Fitting a minibinder to a GNAT family N-acetyltransferase

How does a pair of helices settle onto a surface where charged, polar and oily side chains lie side by side? That was the problem posed by this site on a GNAT family N-acetyltransferase from Gammaproteobacteria, since covering a nonpolar patch can also strip water from the charges beside it. The structures and binding effects described here were all computed, and none was measured.

The target sequence: MEIQKVTPTDLEAVMVLVKEVSEVDVLPLFSLQGQKEYKERVLPDLTKAFDEERFLAIKAVSDGKLLGFAALRDGNYLTHLFVSKSSQGLGVGRQLLHFLLNATEAKEVSLRSSVNAVGFYERHDFVATGEEADFNGIRFVPMTLVQSE

The starting minibinder, 87 residues long: GESRVAKFKRLYDEFRDLQRKLIIQARRRGEKLDKELKSIFAKADVHLFYIEREGGYDEVDDNKPVLDEFIADLKGAIAIAKRKLAQ

Co-folded model of the target and the binder:
């Protein structure tokens, strides 16, 4: 397994991966309003993660197969962390997360976790900075990792 | 003068610094973040989420009346955060 920066040609495959994982792991947790908001406003923002000026966007690949995708905005905000269903439970998410955290010097990194992923982030020393919140039907838990000097 | 968006950003950045210090303080004391802190942290994040969905600081309409509400909430949150940090 290798972790690499994305290129523009990866966008279609990454979009497919993110949509597939979202349909199974994320959207069932939302109201109909939240599902609409996510599909119409949040999923299309994936293209913004390919802007190298603001994002470090990476993929995990093995034998030509895309296993996962992650993106860190402005060095301090984890916007995406998705692992294909067939590759979940194999440490791919941890390796993607560690790559991003090691690549930044930010004092803190924040994210909005899906409600089912909170445990994963807590195991990586993120602290929930709020109870579950809702934005237009999108349910999430805000979390922050404070990185030592 | 300072636009509503610029004012929100300035206050939000100040609040994030206070949030970081409060997380460090709680960690050093072996304590969890209390309900009041979690409430103001989550609310500020929801306000930022609104701005992000509107295209971010560069694209959100500065004339949206809800921005005044966000600014007022941040001012209150900053006051609470400073009081908690001093305890």
């Amino acid at each position: 397994m290798e972790i690499q920066k994305v290129t523009p040609t990866d966008l279609e495959a990454v979009m497919v991966l993110v949509k597939e994982v979202s349909e199974v792991d994320v959207l069932p947790l939302f109201s109909l309003q939240g599902q609409k908001e996510y599909k119409e406003r949040v999923l299309p923002d994936l293209t913004k993660a390919f802007d190298e000026e603001r994002f470090l966007a990476i993929k995990a690949v093995s034998d030509g197969k895309l296993l996962g995708f992650a993106a860190l905005r402005d060095g301090n905000y984890l916007t995406h962390l998705f692992v294909s269903k067939s590759s979940q439970g194999l440490g791919v998410g941890r390796q993607l997360l560690h790559f991003l955290l090691n690549a930044t010097e930010a004092k803190e990194v924040s994210l909005r976790s899906s409600v089912n992923a909170v445990g994963f982030y807590e195991r990586h020393d993120f602290v929930a900075t709020g109870e579950e919140a809702d934005f237009n039907g999108i349910r999430f838990v805000p979390m922050t990792l404070v990185q030592s000097e | 003068g300072e636009s509503r968006v610029a004012k929100f950003k300035r206050l939000y950045d100040e609040f994030r610094d206070l949030q970081r210090k409060l997380i460090i303080q709680a960690r050093r004391r072996g304590e969890k973040l209390d309900k009041e802190l979690k409430s103001i942290f989550a609310k500020a994040d929801v306000h930022l989420f609104y701005i992000e969905r509107e295209g971010g600081y560069d694209e959100v309409d500065d004339n949206k009346p809800v921005l005044d509400e966000f600014i007022a909430d941040l001012k209150g949150a900053i006051a609470i955060a400073k009081r908690k940090l001093a305890q």

The binder's first helix lay against target strands carrying E108, S110, T144 and V146. Its second helix crossed the target's R112, F135 and F140 and reached a helix bearing R41. Each mutant was made from the incumbent, the best design up to that point, and compared with it.

The first mutation was R to K at position 16, in the first helix, where arginine formed a salt bridge with the target's E108 and a hydrogen bond to its S110. The mutant was predicted to bind more tightly and became the incumbent. Lysine kept both interactions, while the binder's R53 stopped packing against the target's R41. These contacts did not explain the gain.

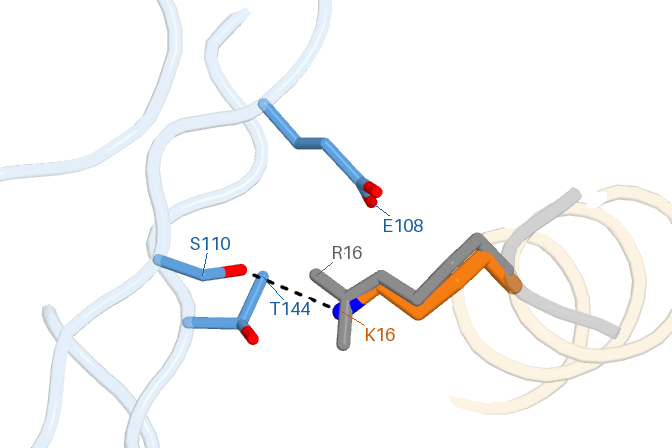
R to K at position 16, with the old side chain gray, the new one orange, and target residues E108, S110 and T144 blue. These views use one predicted model apiece and draw its polar contacts as dashes; the description keeps to bonds found in a majority of the models.

In the second helix, E to M at position 52 replaced a glutamate that paired with two target arginines, R73 and R112. Predicted binding was weaker. Methionine found no lasting partner, and among several shifts elsewhere, the binder's K16 lost its hydrogen bond. The likely cost was the two salt bridges, which a neutral side chain could not replace.

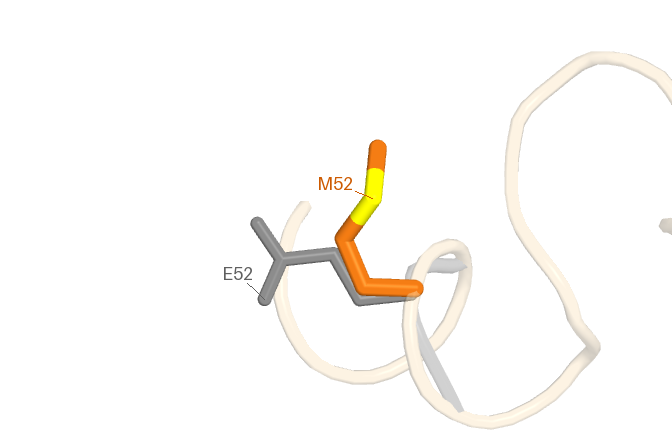
E to M at position 52, with the old binder laid onto the new pose and no target residue near enough to draw.

Two turns back along that helix came D to L at position 45. The aspartate lay against the target's R112 and P142 and formed a salt bridge with the arginine. The result was a large predicted loss. Leucine retained only P142, and the binder's R53 traded its polar contacts with the target's R41 and D45 for a salt bridge to E37. A purely oily group was probably a poor substitute for a carboxylate in this partly polar spot.

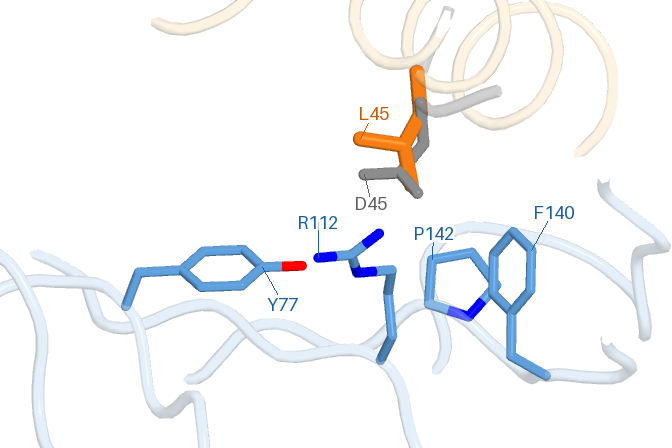
D to L at position 45, with target residues Y77, R112, F140 and P142.

L to F at position 48, also in the second helix, enlarged a residue that only grazed the target's R112. This mutant was predicted to bind worse. The ring made no persistent contact, and the binder's K16, Q19 and D45 each lost an interaction, although its I23 reached the target's V127. The rigid bulk may have disturbed how the helices sat.

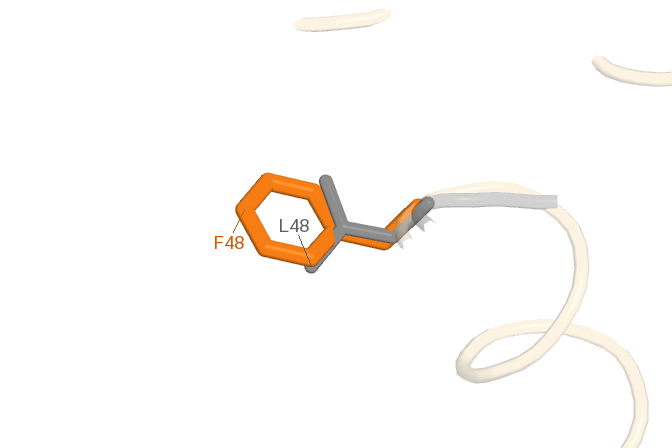
L to F at position 48, with the old binder superimposed on the new pose and no target residue within drawing range.

Back in the first helix, R to F at position 27 changed an arginine that brushed the target's V146 and E149. The modelled interaction got weaker. Phenylalanine did not engage the target, and the binder's I24 lost touch with E149. Perhaps this acidic edge suited a polar neighbor better, though such sparse contacts offered little evidence.

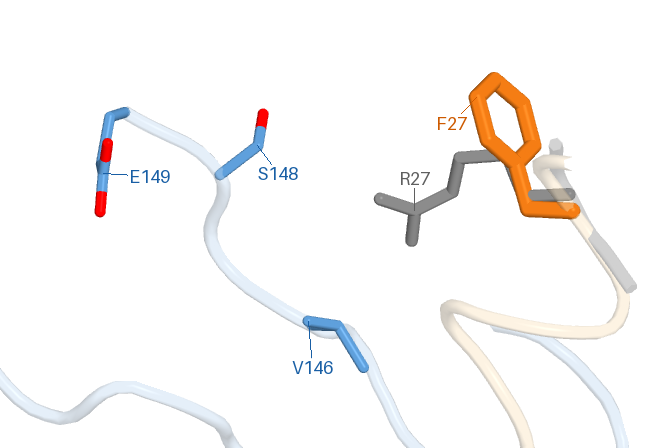
R to F at position 27, with target residues V146, S148 and E149.

K to N at position 16 put a short, neutral amide where lysine reached the target's E108 and S110. Predicted binding was far weaker. Asparagine made only glancing contact with E108, and the binder shifted, picking up contacts with the target's E122, D125 and V127. Since arginine and lysine had both made the salt bridge and the hydrogen bond, the position appeared to need length, positive charge or both.

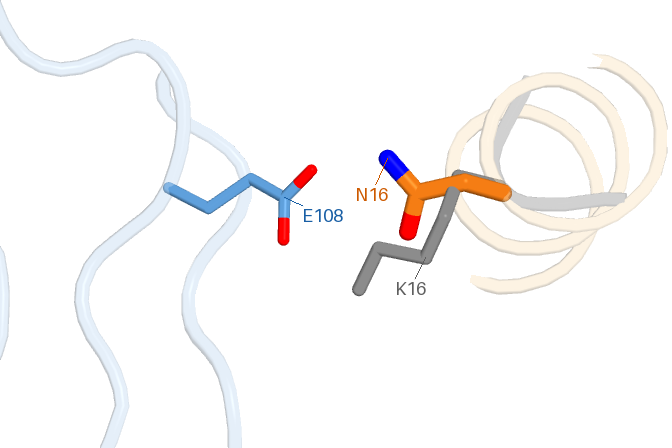
K to N at position 16, with target residue E108 and the old binder laid onto the new pose.

One turn along, Q to S at position 19 shortened a side chain that rested on the target's T129. The mutant was predicted to bind much more weakly. Serine held no regular contact with the target. Both residues are polar and neutral, so the likely difference was reach: glutamine could span a gap that serine could not.

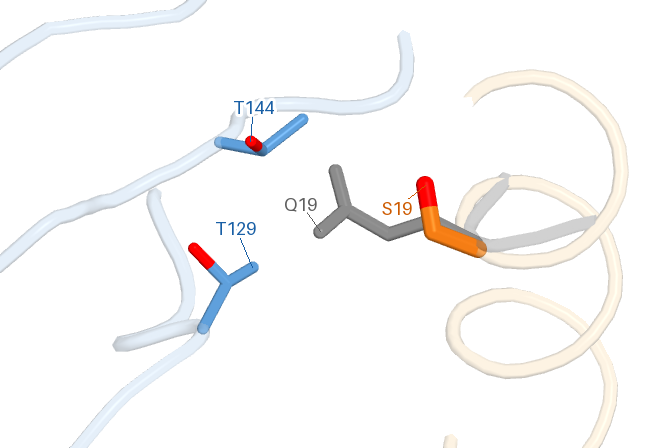
Q to S at position 19, with target residues T129 and T144.

K to H at position 38 altered a second-helix lysine lying against T129 and G130 in a target loop. Predicted binding was about the same, and lysine stayed. Histidine kept G130 and exchanged T129 for E131, plausibly an even trade.

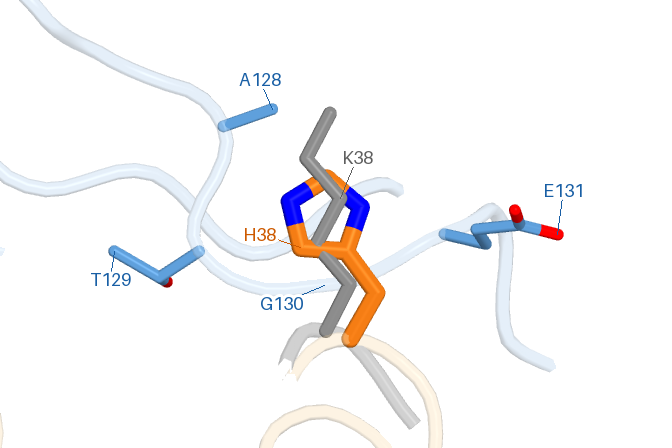
K to H at position 38, with target residues A128, T129, G130 and E131.

Near the end of the second helix came R to M at position 53. The arginine hydrogen-bonded to the backbone of the target's R41, paired with its D45 and leaned on its F135. This was a predicted gain, and the mutant became the incumbent, carrying K16 and M53. Methionine packed against the target's R41, V42 and F135 and hydrogen-bonded to R41 through its own backbone, while the binder's D45 gained contact with the target's F140. A flexible, nonpolar chain probably repaid the lost salt bridge by packing well without placing a positive charge beside R41.

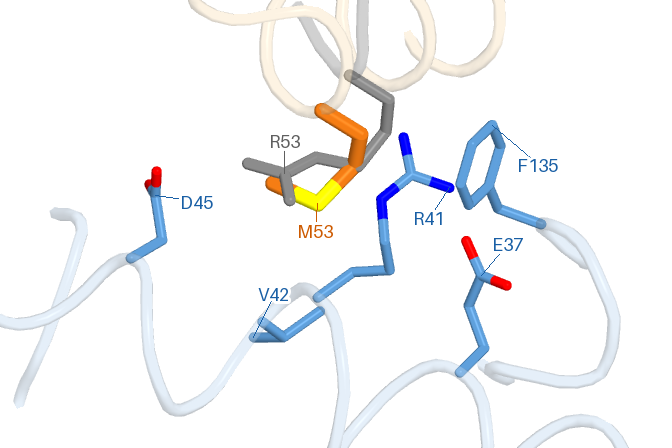
R to M at position 53, with target residues E37, R41, V42, D45 and F135.

L to I at position 48 swapped the leucine that skimmed the target's R112 for its isomer. The modelled interaction became weaker. Isoleucine touched R112 just as lightly, but the binder's Q19 lost a hydrogen bond to the target's T144, and its F49 parted from the target's I138. Branching next to the backbone is less comfortable in a helix and may have altered the fit.

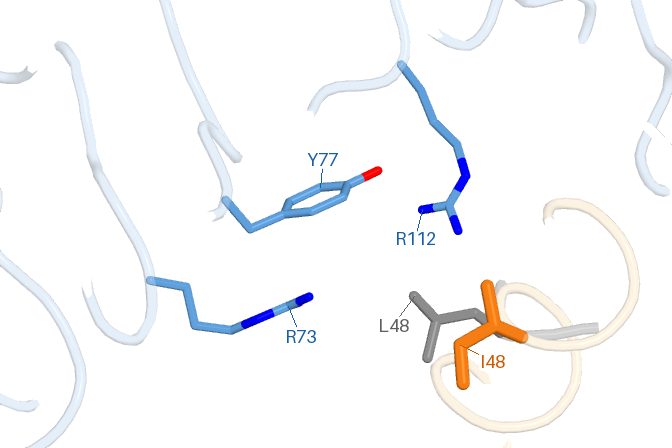
L to I at position 48, with target residues R73, Y77 and R112.

L to K at position 48 brought a positive charge to the same spot beside the target's R112. Predicted binding hardly changed, and the incumbent stood. Lysine sat near the target's R73, a like charge, but its flexibility may have limited the repulsion.

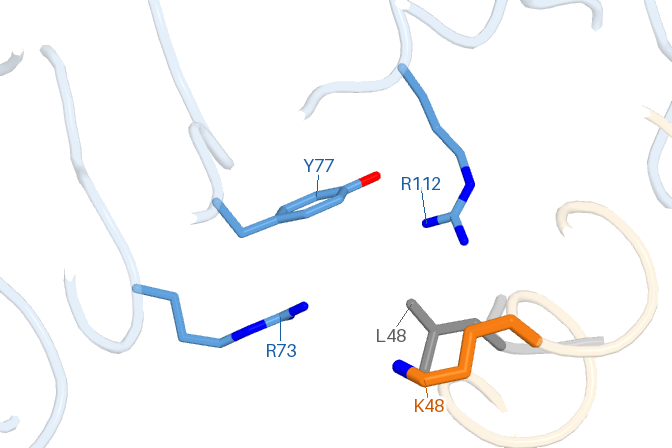
L to K at position 48, with target residues R73, Y77 and R112.

L to Q at position 48 replaced that lightly engaged leucine with a neutral, polar residue. The mutant was predicted to bind about equally well, so leucine remained. Glutamine also just brushed the target's R112. Together, the substitutions suggested that shape mattered more than polarity here, with flexible chains accommodated more easily than a ring or an early branch.

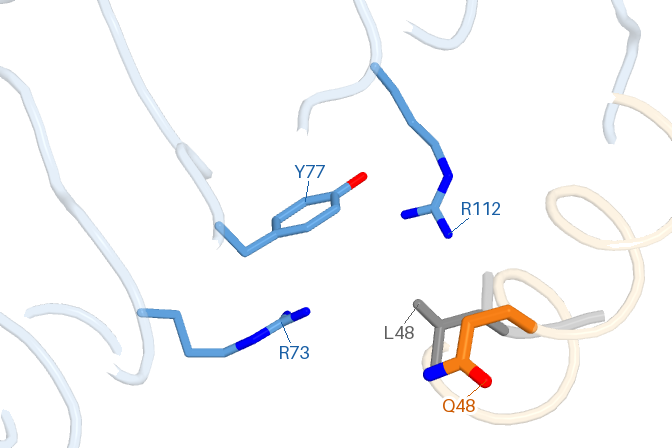
L to Q at position 48, with target residues R73, Y77 and R112.

D to E at position 45 added one methylene to an aspartate that touched the target's R112, F140 and P142, holding R112 by a salt bridge and a backbone hydrogen bond. Predicted binding was stronger, and E45 joined K16 and M53 in the incumbent. Glutamate gave up R112, kept F140 and P142, and formed a hydrogen bond to the target's Y77. Set beside the leucine result, this suggested that a well-placed polar group mattered more than that particular salt bridge.

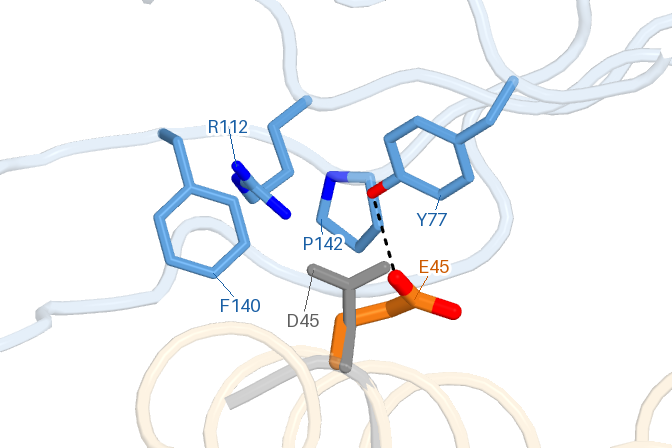
D to E at position 45, with target residues Y77, R112, F140 and P142.

S to T at position 3 changed a loop residue near the binder's amino terminus that had no stable contact with the target. The modelled interaction was essentially unchanged, and serine was kept. Threonine found no partner either, presumably because the position lay outside the interface.

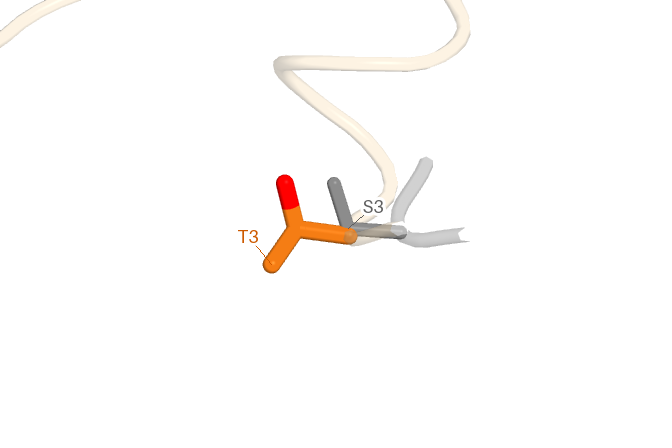
S to T at position 3, with no target residue close enough to show.

R to H at position 27 revisited the first-helix arginine, which now grazed only the target's V146. Predicted binding stayed level, and the mutation was not retained. Histidine made no lasting contact, though the backbone of the binder's G55 gained a hydrogen bond to the target's K48. Its polarity may explain why it fared differently from phenylalanine, but the two were tested on different incumbents.

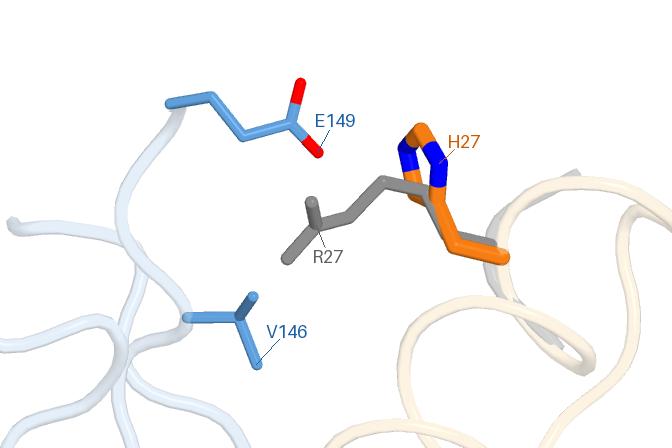
R to H at position 27, with target residues V146 and E149.

K to Y at position 38 set an aromatic ring where lysine met the target's T129 and G130. There was no clear predicted gain or loss, so lysine again stayed. Tyrosine kept both contacts, added the target's E131 and hydrogen-bonded to the backbone of its A128. The new interactions may only have replaced ones that the loop already made with water.

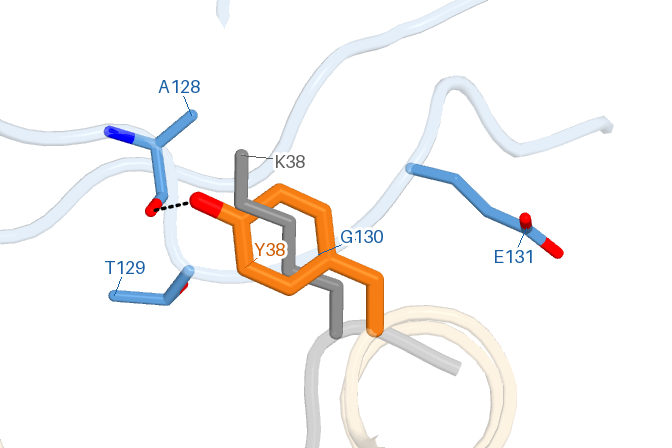
K to Y at position 38, with target residues A128, T129, G130 and E131.

F to W at position 41 enlarged a second-helix ring resting on the target's T129. The mutant was predicted to bind much like the incumbent and was set aside. Tryptophan still covered T129, while the binder's L33 lost that contact and its K16 gained a hydrogen bond to the target's T144. These changes may have cancelled out.

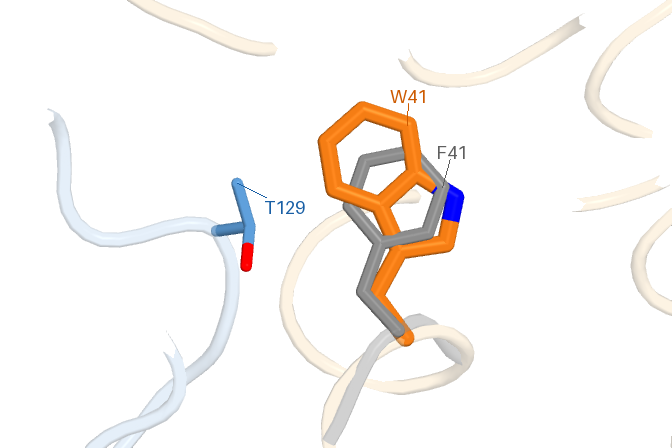
F to W at position 41, with target residue T129.

G to Y at position 55 added a large side chain in the loop after the second helix, where glycine lightly touched the target's K48. Predicted binding was about the same, and glycine remained. The new tyrosine did not settle on the target. The binder's Y57 gained contacts with the target's K48 and R54, and its K16 packed against E108, apparently with little net benefit.

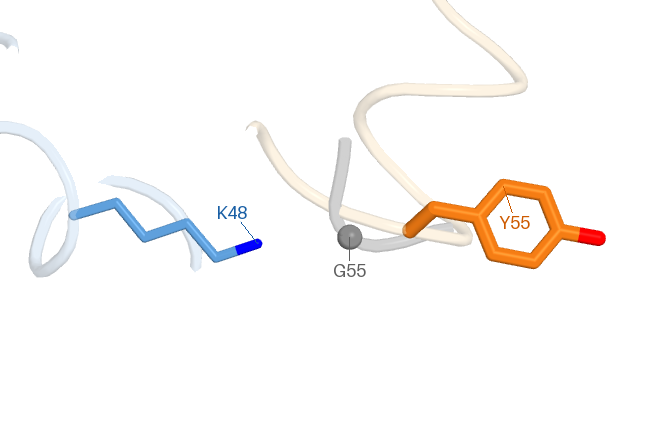
G to Y at position 55, with target residue K48.

The best design overall therefore carried three mutations: R to K at position 16, D to E at position 45 and R to M at position 53. It was predicted to bind far better than the start, and its interface was modelled with confidence.

Its sequence: GESRVAKFKRLYDEFKDLQRKLIIQARRRGEKLDKELKSIFAKAEVHLFYIEMEGGYDEVDDNKPVLDEFIADLKGAIAIAKRKLAQ

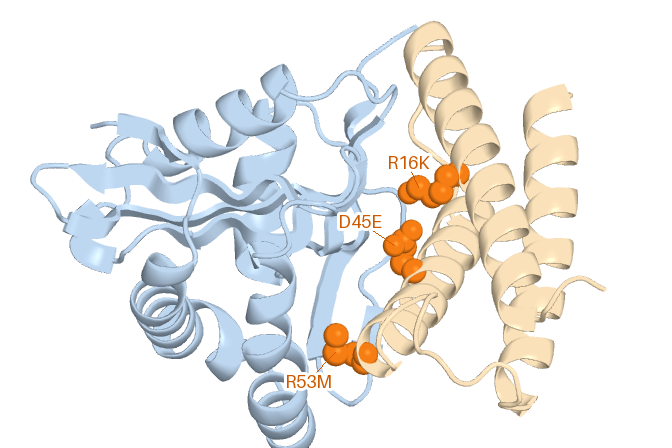
The final complex, with the target pale blue, the binder pale orange and the side chains that differ from the start shown as orange spheres.

What, then, did this target want from a binder? On the first helix, the predictions favored polar side chains with reach: lysine at position 16, which in the final model retained its hydrogen bond to the target's S110 but not the E108 salt bridge, and glutamine at 19, against the target's T129 and T144. On the second helix, they favored glutamate at 45 for the target's Y77, glutamate at 52 for its R73 and R112, and methionine at 53 against its R41, V42 and F135. The binder's I23, I24, F49 and Y50 supplied nonpolar packing, although no mutation tested them.

The predictions argued most strongly against short, neutral residues at binder positions 16 and 19 and an oily one at 45. They also disfavored removing the acid at 52, placing phenylalanine at 27, and putting a ring or an early branch at 48. Larger aromatic residues at 38, 41 and 55 brought no predicted benefit, even where they added contacts.